Biochemist: The target is the DNA-binding response regulator MtrA from Nitrososphaerota, possibly a single domain of it: MTIRKILIIDDESDIAFVFKIILEEKGFVANVYNDPFIALSGYKPCYYALVMIDLRLPGMTGFELYNQLRKIDNITKICFLTSSEQFHKQYRSNEFQDFDPNLFIQKPVEITVLIDKITKIIEM

The starting binder is a nanobody, numbered sequentially along its chain: QVQLQESGGGLVQAGGSLRLSCTASGRTSSIRAMGWFRQAPGKEREFVATVAWSDGSTDYADSVKGRFTISRDNAKNTVYLQMNSLKPEDTAVYYCAAYSLDKLTIGAGWNYWGQGTQVTVSS

The two are predicted to dock like this:
């Protein structure tokens, strides 16, 4: 039996704290980093079932963090947290064209929708 | 519904200490986290500290780490903020907040707020 571990990288620490609480109530183990550089330096390849990256981070974008993680881990599932207003507009940019739209989760999100989306991503 | 009541604010000299309390009433069984936020004049409200209701794990804003301690008393539905080594820049209205599962979304912020208590740190 393996408890599924989720990494959350989001500089809004109060919101990330709530994501962690809810995911743990649903049976996951969740770790949070608020600083993308610290997250990258402490990253354990092939350890998490899912990495959730906020697209806006201090000092780098979520896409830049994704690219850095993929240099050391090309297996772990990664999804993105984004604002609701930017979701479809940013999907049409060159950076978004390489990603399945189901890998983007718009905040705010209903708890049941969140759990369904991440479960489907993990089980791919 | 959850109602939050803060107490313990006041005037204190720089370097001093103050202890804030916040008691939750109403439908408190759905509370999952409580925390403190603050808003200084002319600034946006900022996160200060949180505590998870189930296991007591905590998180702090960098500006208060090592000086502030959040704690909880689940039997009294109360959280405390111990503020030590206070600085004039800690002057703000401090708000207690709660996250409760009677709101079915996450990512929109915390769903219950107190009325705020003034903390003033003189130099």
């Amino acid at each position: 039996m393996t408890i599924r571990k989720i990494l959350i990288i989001d500089d809004e620490s109060d919101i990330a704290f709530v994501f962690k609480i809810i995911l743990e109530e649903k049976g996951f183990v969740a770790n949070v980093y608020n600083d993308p550089f610290i997250a990258l330096s402490g990253y354990k390849p092939c350890y998490y079932a899912l990495v959730m990256i906020d697209l806006r981070l201090p000092g780098m974008t979520g896409f830049e963090l994704y690219n850095q993680l993929r240099k050391i881990d090309n297996i772990t599932k990664i999804c993105f947290l984004t604002s609701s207003e930017q979701f479809h507009k940013q999907y049409r940019s060159n950076e978004f064209q390489d990603f399945d739209p189901n890998l983007f989760i718009q905040k705010p999100v209903e708890i049941t929708v969140l759990i369904d989306k991440i479960t489907k991503i993990i089980e791919m | 519904q959850v109602q939050l009541q803060e107490s313990g604010g006041g005037l204190v000299q720089a370097g001093g200490s103050l202890r804030l309390s916040c008691t939750a009433s109403g439908r408190t069984s759905s509370i999952r986290a409580m925390g403190w936020f603050r808003q200084a004049p002319g600034k946006e409200r900022e996160f200060v500290a949180t505590v998870a209701w189930s296991d007591g794990s905590t998180d702090y804003a960098d500006s208060v780490k090592g000086r502030f301690t959040i704690s909880r008393d689940n039997a009294k539905n109360t959280v405390y903020l111990q503020m030590n080594s206070l600085k004039p820049e800690d002057t703000a209205v401090y708000y207690c907040a709660a996250y409760s599962l009677d709101k079915l979304t996450i990512g929109a912020g915390w769903n219950y707020w107190g009325q705020g208590t003034q903390v003033t740190v003189s130099s």

Structural biologist: Every structure and outcome here is a computed view of the interface, not a laboratory measurement.

Biochemist: Assess whether changing the binder's Ser54 to Arg and Asp59 to Leu damages binding.

Structural biologist: It doesn't; predicted binding improves, and this mutant becomes the running best. Both positions lie in CDR2. Ser54 has no stable partner, whereas Arg54 forms a salt bridge with target Glu25. Leu59 keeps the aspartate's contact with target Phe17, probably suiting that ring better, and adds target Ser13. Binder Trp110 also gains a hydrogen bond to target Asp14. Either change could be responsible.

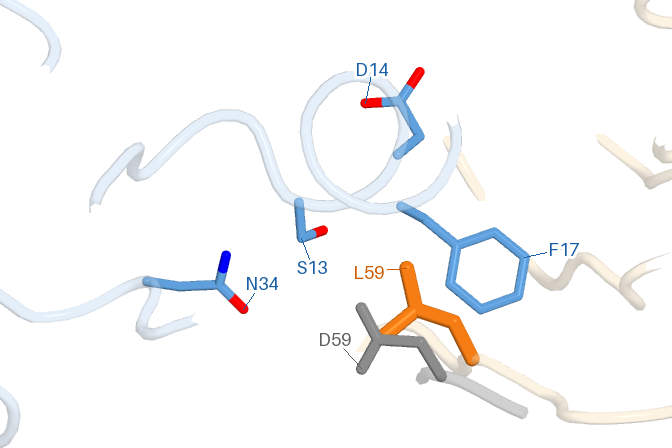
Asp59 to Leu, with the old side chain gray, the new one orange, and target Ser13, Asp14, Phe17 and Asn34 blue. In every panel, a dashed line is a polar contact in that particular model; only those that persist from model to model count as bonds in the text.

Biochemist: Does binding get worse or better with Thr105 to Leu?

Structural biologist: Most likely neither, by the prediction, so the running best stands. Either side chain at this CDR3 position rests against target Val109 and Glu110, and leucine's extra bulk finds no new partner.

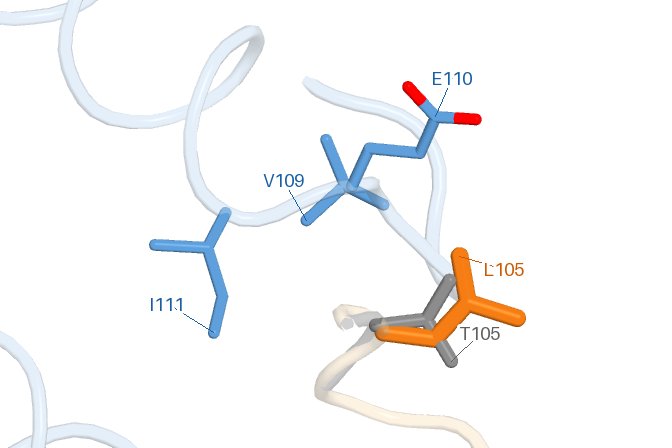
Thr105 to Leu beside target Val109, Glu110 and Ile111.

Biochemist: I only have budget for mutants that improve binding. Does Leu59 to Met with Ile106 to Thr qualify?

Structural biologist: It doesn't; predicted binding falls sharply, and the binder can't be placed reliably. In the running best, CDR3's Ile106 sits against target Phe19, Ile22 and Ile111, with a backbone hydrogen bond to target Val109. Polar threonine plausibly suits that greasy patch poorly, but Met59 may contribute too.

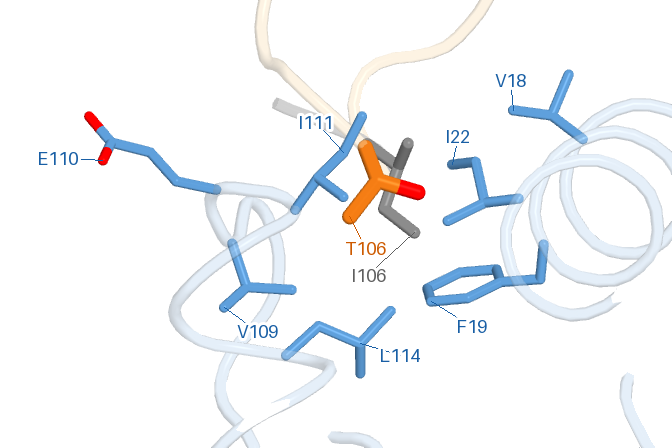
Ile106 to Thr among target Phe19, Ile22, Val109 and Ile111.

Biochemist: Does Thr58 to Val with Ala108 to Glu loosen the binder's hold?

Structural biologist: No, the modelled hold is about the same, and neither change is kept. Position 58 in CDR2 only grazes target Phe17 either way. In CDR3, Glu108 lies against target Pro108 as alanine does, suggesting room for a longer, charged side chain.

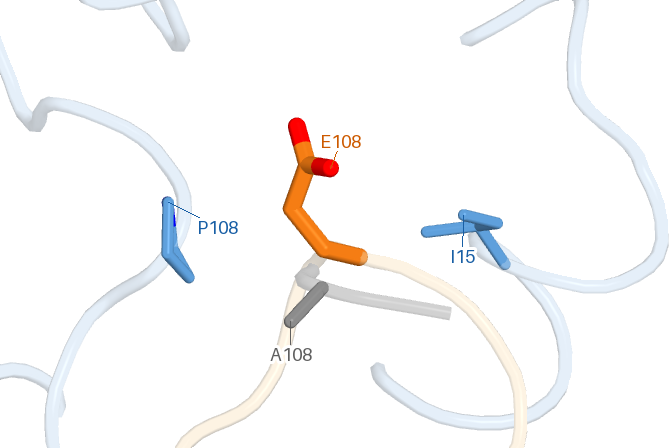
Ala108 to Glu near target Ile15 and Pro108.

Biochemist: After Val51 to Ile and Ile106 to Leu, is the binder worse than the running best?

Structural biologist: No, it is expected to bind about equally, so the running best stays. Position 51 in CDR2 still just brushes target Phe17. Leu106 preserves isoleucine's hydrophobic contacts and backbone bond, as suits a similar side chain. Binder Leu101 gains contact with target Ile22, without evident benefit.

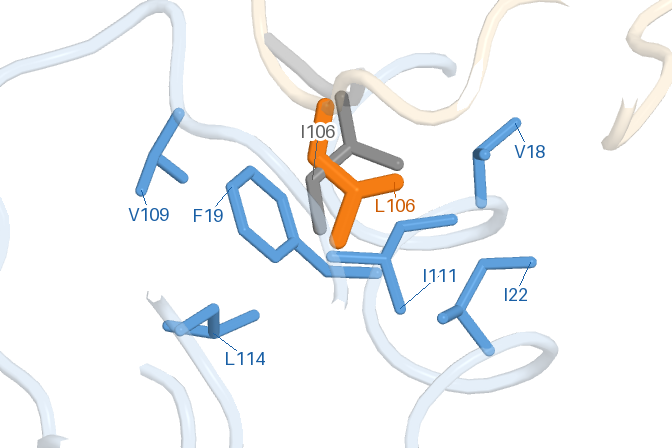
Ile106 to Leu among target Phe19, Ile22, Val109 and Ile111.

Biochemist: Assess whether Ile106 to Lys damages binding.

Structural biologist: It does; predicted binding suffers. Lys106 leaves the hydrophobic patch, loses the backbone bond and only skims target Val109 and Glu110. The pose shifts: binder Leu104 loses its backbone bond to target Ile111, and binder Ala52 comes off target Ile21, although new contacts form elsewhere. The likely cause is the cost of burying a charge among nonpolar residues.

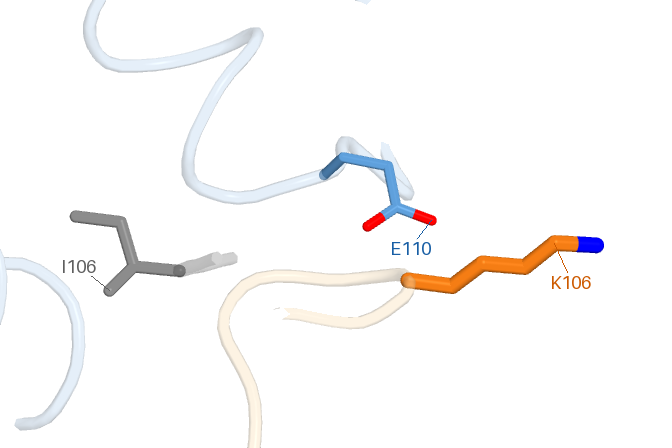
Ile106 to Lys near target Glu110, with the old binder laid onto the new pose.

Biochemist: Is binding worse or better with Ala33 to Glu and Leu101 to Phe?

Structural biologist: Much worse, most likely, as the prediction finds no dependable binding arrangement. In the running best, CDR1's Ala33 lightly touches target Ile21, and CDR3's Leu101 grazes target Ile22, Glu25 and Ile111. Added charge or bulk might not fit there, but such faint contacts don't settle the cause.

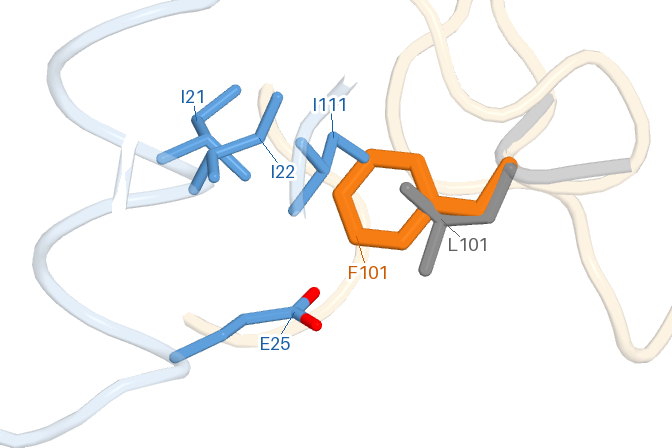
Leu101 to Phe near target Ile21, Ile22, Glu25 and Ile111.

Biochemist: Does Val51 to Ile with Tyr99 to Val earn a place in my budget?

Structural biologist: It doesn't; computed binding is flat. Ile51 remains marginal. In CDR3, Tyr99 touches target Val18 and Ile22, while the shorter valine reaches only Val18. Binder Leu104 picks up target Ile22 and binder Thr105 picks up target Pro108, which may compensate.

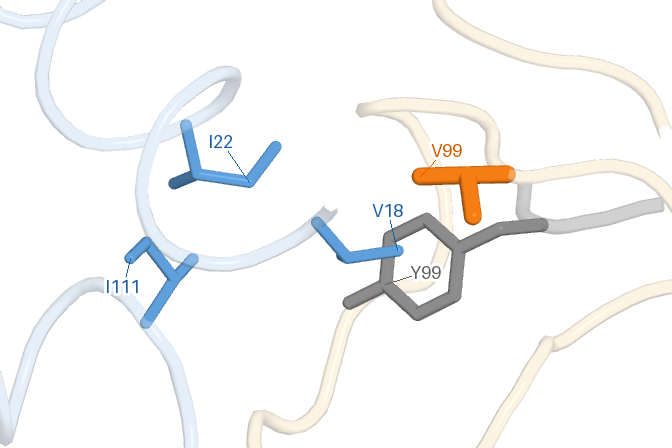
Tyr99 to Val beside target Val18, Ile22 and Ile111.

Biochemist: Does Thr105 to Leu with Ile106 to Val reduce the hold?

Structural biologist: No, the predicted hold becomes firmer, and both changes enter the running best. Leu105 keeps threonine's partners. Val106 retains the backbone bond and target Phe19, but trades target Ile22 and Ile111 for Val18 and Val109. Since Leu105 alone makes little difference, I infer that the smaller valine seats better, though it may need Leu105 beside it.

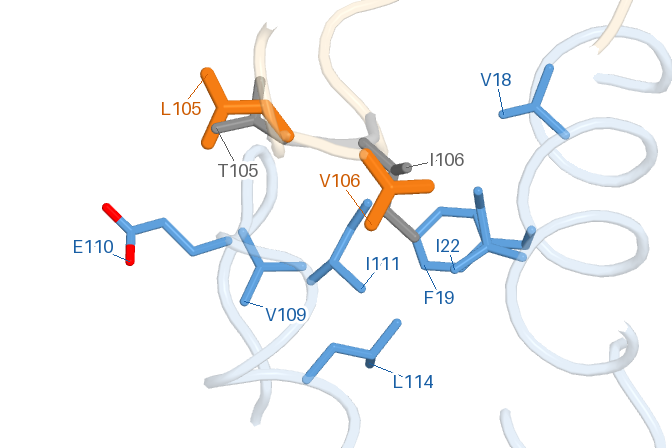
Ile106 to Val and Thr105 to Leu with target Val18, Phe19, Val109 and Glu110.

Biochemist: Is the binder worse after Leu59 to Asp and Tyr99 to Phe?

Structural biologist: Yes, it is predicted to bind far worse. Phe99 keeps tyrosine's contacts with target Val18 and Ile22. Asp59 still meets target Phe17 but loses Ser13, and binder Trp110 loses its hydrogen bond to target Asp14. A carboxylate near that aspartate may be unfavorable, though the missing tyrosine hydroxyl could also matter.

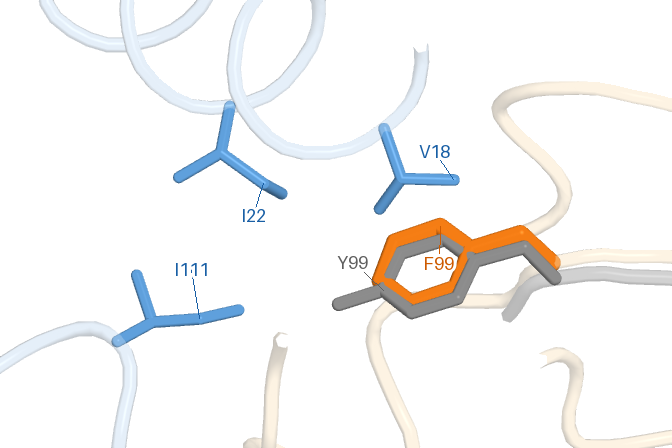
Tyr99 to Phe beside target Val18, Ile22 and Ile111.

Biochemist: Assess whether Arg32 to His with Leu105 to Asn damages binding.

Structural biologist: It does; modelled binding weakens. In CDR1, His32 replaces arginine's salt bridge to target Glu25 with a hydrogen bond, and touches target Ile22 instead of Ile21. Asn105 leaves target Val109 and Glu110 for Pro108, while binder Leu104 loses its backbone bond to target Ile111. Either disturbance could explain the decline.

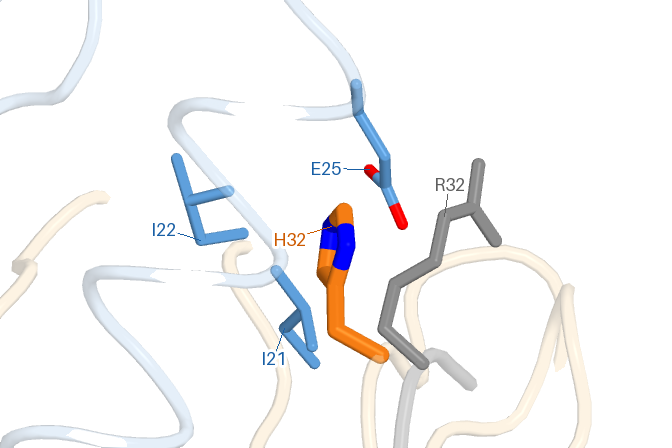
Arg32 to His near target Ile21, Ile22 and Glu25.

Biochemist: Which way does binding go with Gly107 to Asn and Gly109 to Tyr?

Structural biologist: Far down, according to the prediction. In CDR3, Gly107 grazes target Ile15, Phe19, Lys107 and Pro108, whereas Asn107 brushes target Val109 and Glu110. Tyr109 reaches target Ile15, where glycine has no lasting contact. But binder Ala52, Ala108 and Trp110 lose their respective links to target Ile21, Pro108 and Asp14. The loop may need glycine's small size or flexibility at one or both positions.

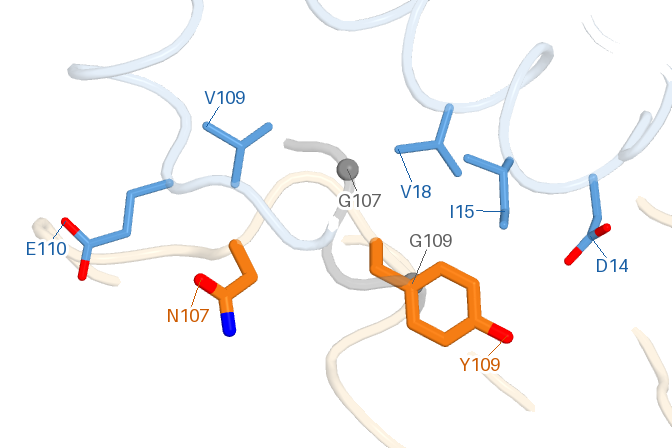
Gly107 to Asn and Gly109 to Tyr near target Asp14, Ile15, Val109 and Glu110, with the old binder laid onto the new pose.

Biochemist: Does Leu104 to Asn qualify for my budget?

Structural biologist: It qualifies; predicted binding goes up, making this the running best. Asn104 in CDR3 keeps leucine's backbone bond to target Ile111 and adds hydrogen bonds to the backbone of target Ile111 and Thr112. A leucine side chain cannot make those, which probably explains the gain. Binder Leu105 also picks up target Pro108, and binder Val106 reaches target Ile111.

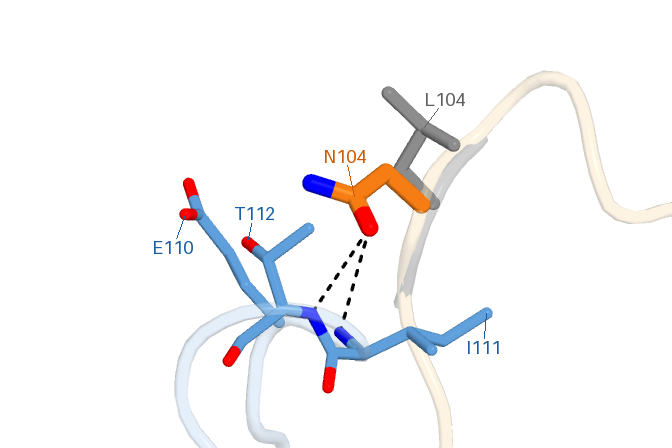
Leu104 to Asn beside target Glu110, Ile111 and Thr112.

Biochemist: Does Leu59 to Phe weaken the hold?

Structural biologist: Yes, the computed hold is reduced. Phe59 touches target Ser13 and Phe17 just as leucine does, yet the hydrogen bond from binder Trp110 to target Asp14 disappears. The larger ring may disturb that corner, so hydrophobicity alone seems insufficient.

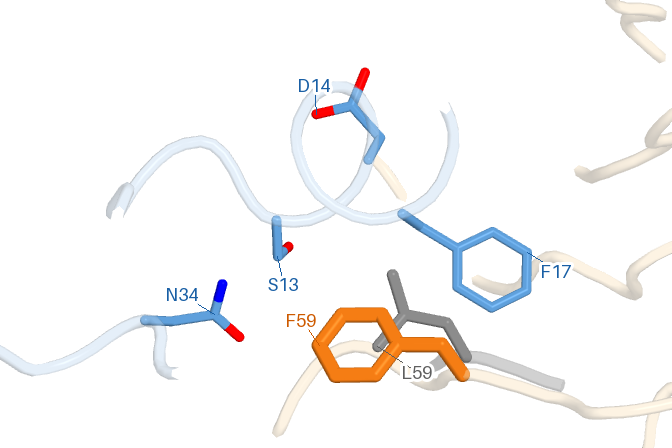
Leu59 to Phe near target Ser13, Asp14 and Phe17.

Biochemist: Is a mutant with Arg32 to Tyr and Ser57 to Trp worse than the running best?

Structural biologist: Yes, its expected binding is far worse. Tyr32 lies against target Ile21, Ile22 and Glu25 but cannot form arginine's salt bridge. In CDR2, Ser57 scarcely reaches target Phe17, whereas Trp57 covers target Phe17, Lys20 and Glu24. Meanwhile, target Ile111 loses its hydrogen bond from binder Asn104's side chain and its contact with binder Val106. The added packing apparently cannot repay these losses.

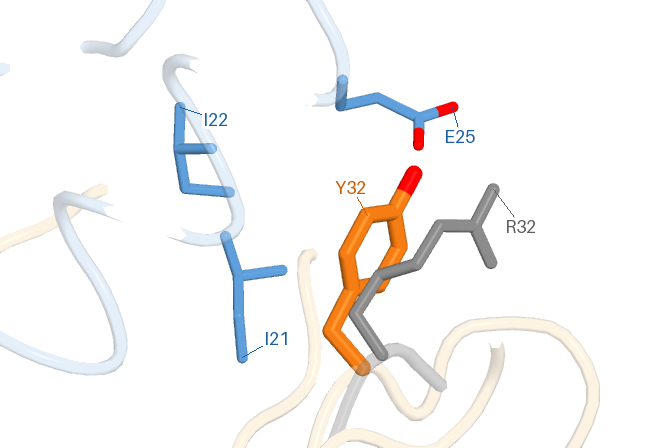
Arg32 to Tyr near target Ile21, Ile22 and Glu25.

Biochemist: Assess whether Leu105 to Val damages binding.

Structural biologist: It doesn't; predicted binding is stable, and Leu105 stays. Valine keeps target Val109 but gives up Pro108 and Glu110, and binder Asn104 loses its side-chain bond to target Ile111. The contacts don't explain why this costs so little.

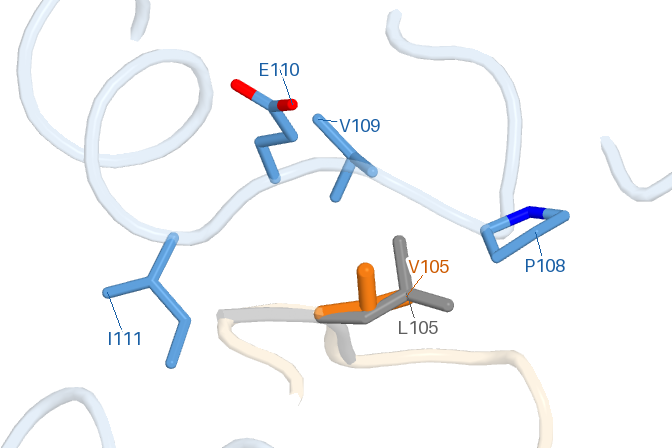
Leu105 to Val beside target Pro108, Val109, Glu110 and Ile111.

Biochemist: Does binding get worse or better with Tyr99 to Phe and Asn104 to Ile?

Structural biologist: Worse, the prediction suggests. Phe99 keeps tyrosine's partners. Ile104 retains the backbone bond and touches target Glu110, but loses the side-chain bonds to target Ile111 and Thr112, while binder Val106 comes off target Val18. The missing amide is a plausible cause, though Phe99 can't be excluded.

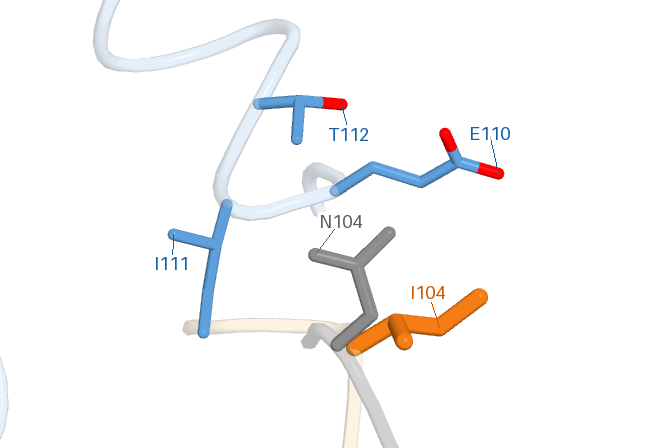
Asn104 to Ile beside target Glu110, Ile111 and Thr112.

Biochemist: Is Leu59 to Tyr with Trp110 to Lys worth my budget?

Structural biologist: It isn't; predicted binding drops steeply, and no trustworthy pose emerges. In the running best, CDR3's Trp110 bonds to target Asp14 and rests on target Val18, a dual role that flexible lysine may not fill. Tyr59 also puts a ring where phenylalanine is unfavorable, so both changes are suspect.

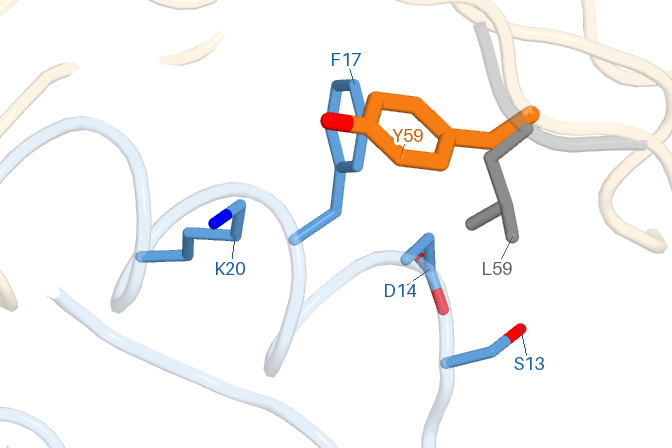
Leu59 to Tyr near target Ser13, Asp14, Phe17 and Lys20, with the mutant laid onto the earlier design's pose.

Biochemist: Which design is best overall?

Structural biologist: The one carrying Ser54 to Arg, Asp59 to Leu, Leu104 to Asn, Thr105 to Leu and Ile106 to Val. It has a confidently modelled interface and is predicted to bind far better than the start: QVQLQESGGGLVQAGGSLRLSCTASGRTSSIRAMGWFRQAPGKEREFVATVAWRDGSTLYADSVKGRFTISRDNAKNTVYLQMNSLKPEDTAVYYCAAYSLDKNLVGAGWNYWGQGTQVTVSS

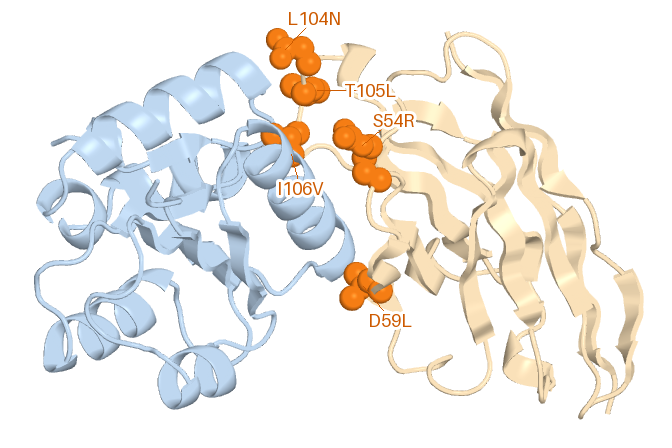
The whole final complex, with the target pale blue, the binder pale orange and side chains that differ from the start as orange spheres.

Biochemist: What does this target want from a binder?

Structural biologist: The predictions favor a CDR3 whose backbone pairs with target Val109 and Ile111. They favor asparagine at binder position 104, bonding to the target's backbone, and a compact hydrophobic residue at 106, preferably valine, against target Val18, Phe19 and Ile111. Binder positions 105 and 108 appear more tolerant.

Along the target's helix, the favored design sets binder Leu59 against target Ser13 and Phe17, binder Trp110 against target Asp14 and Val18, and binder Arg32 and Arg54 in salt bridges with target Glu25.

The predictions argue against lysine at binder position 106 and phenylalanine at 59. Less certainly, because the changes come in pairs, they discourage Asp59, Thr106, Glu33 with Phe101, and replacing the binder's Arg32, Asn104, Trp110 or glycines at 107 and 109. Extra bulk is disfavored where it comes at the expense of the salt bridges and hydrogen bonds.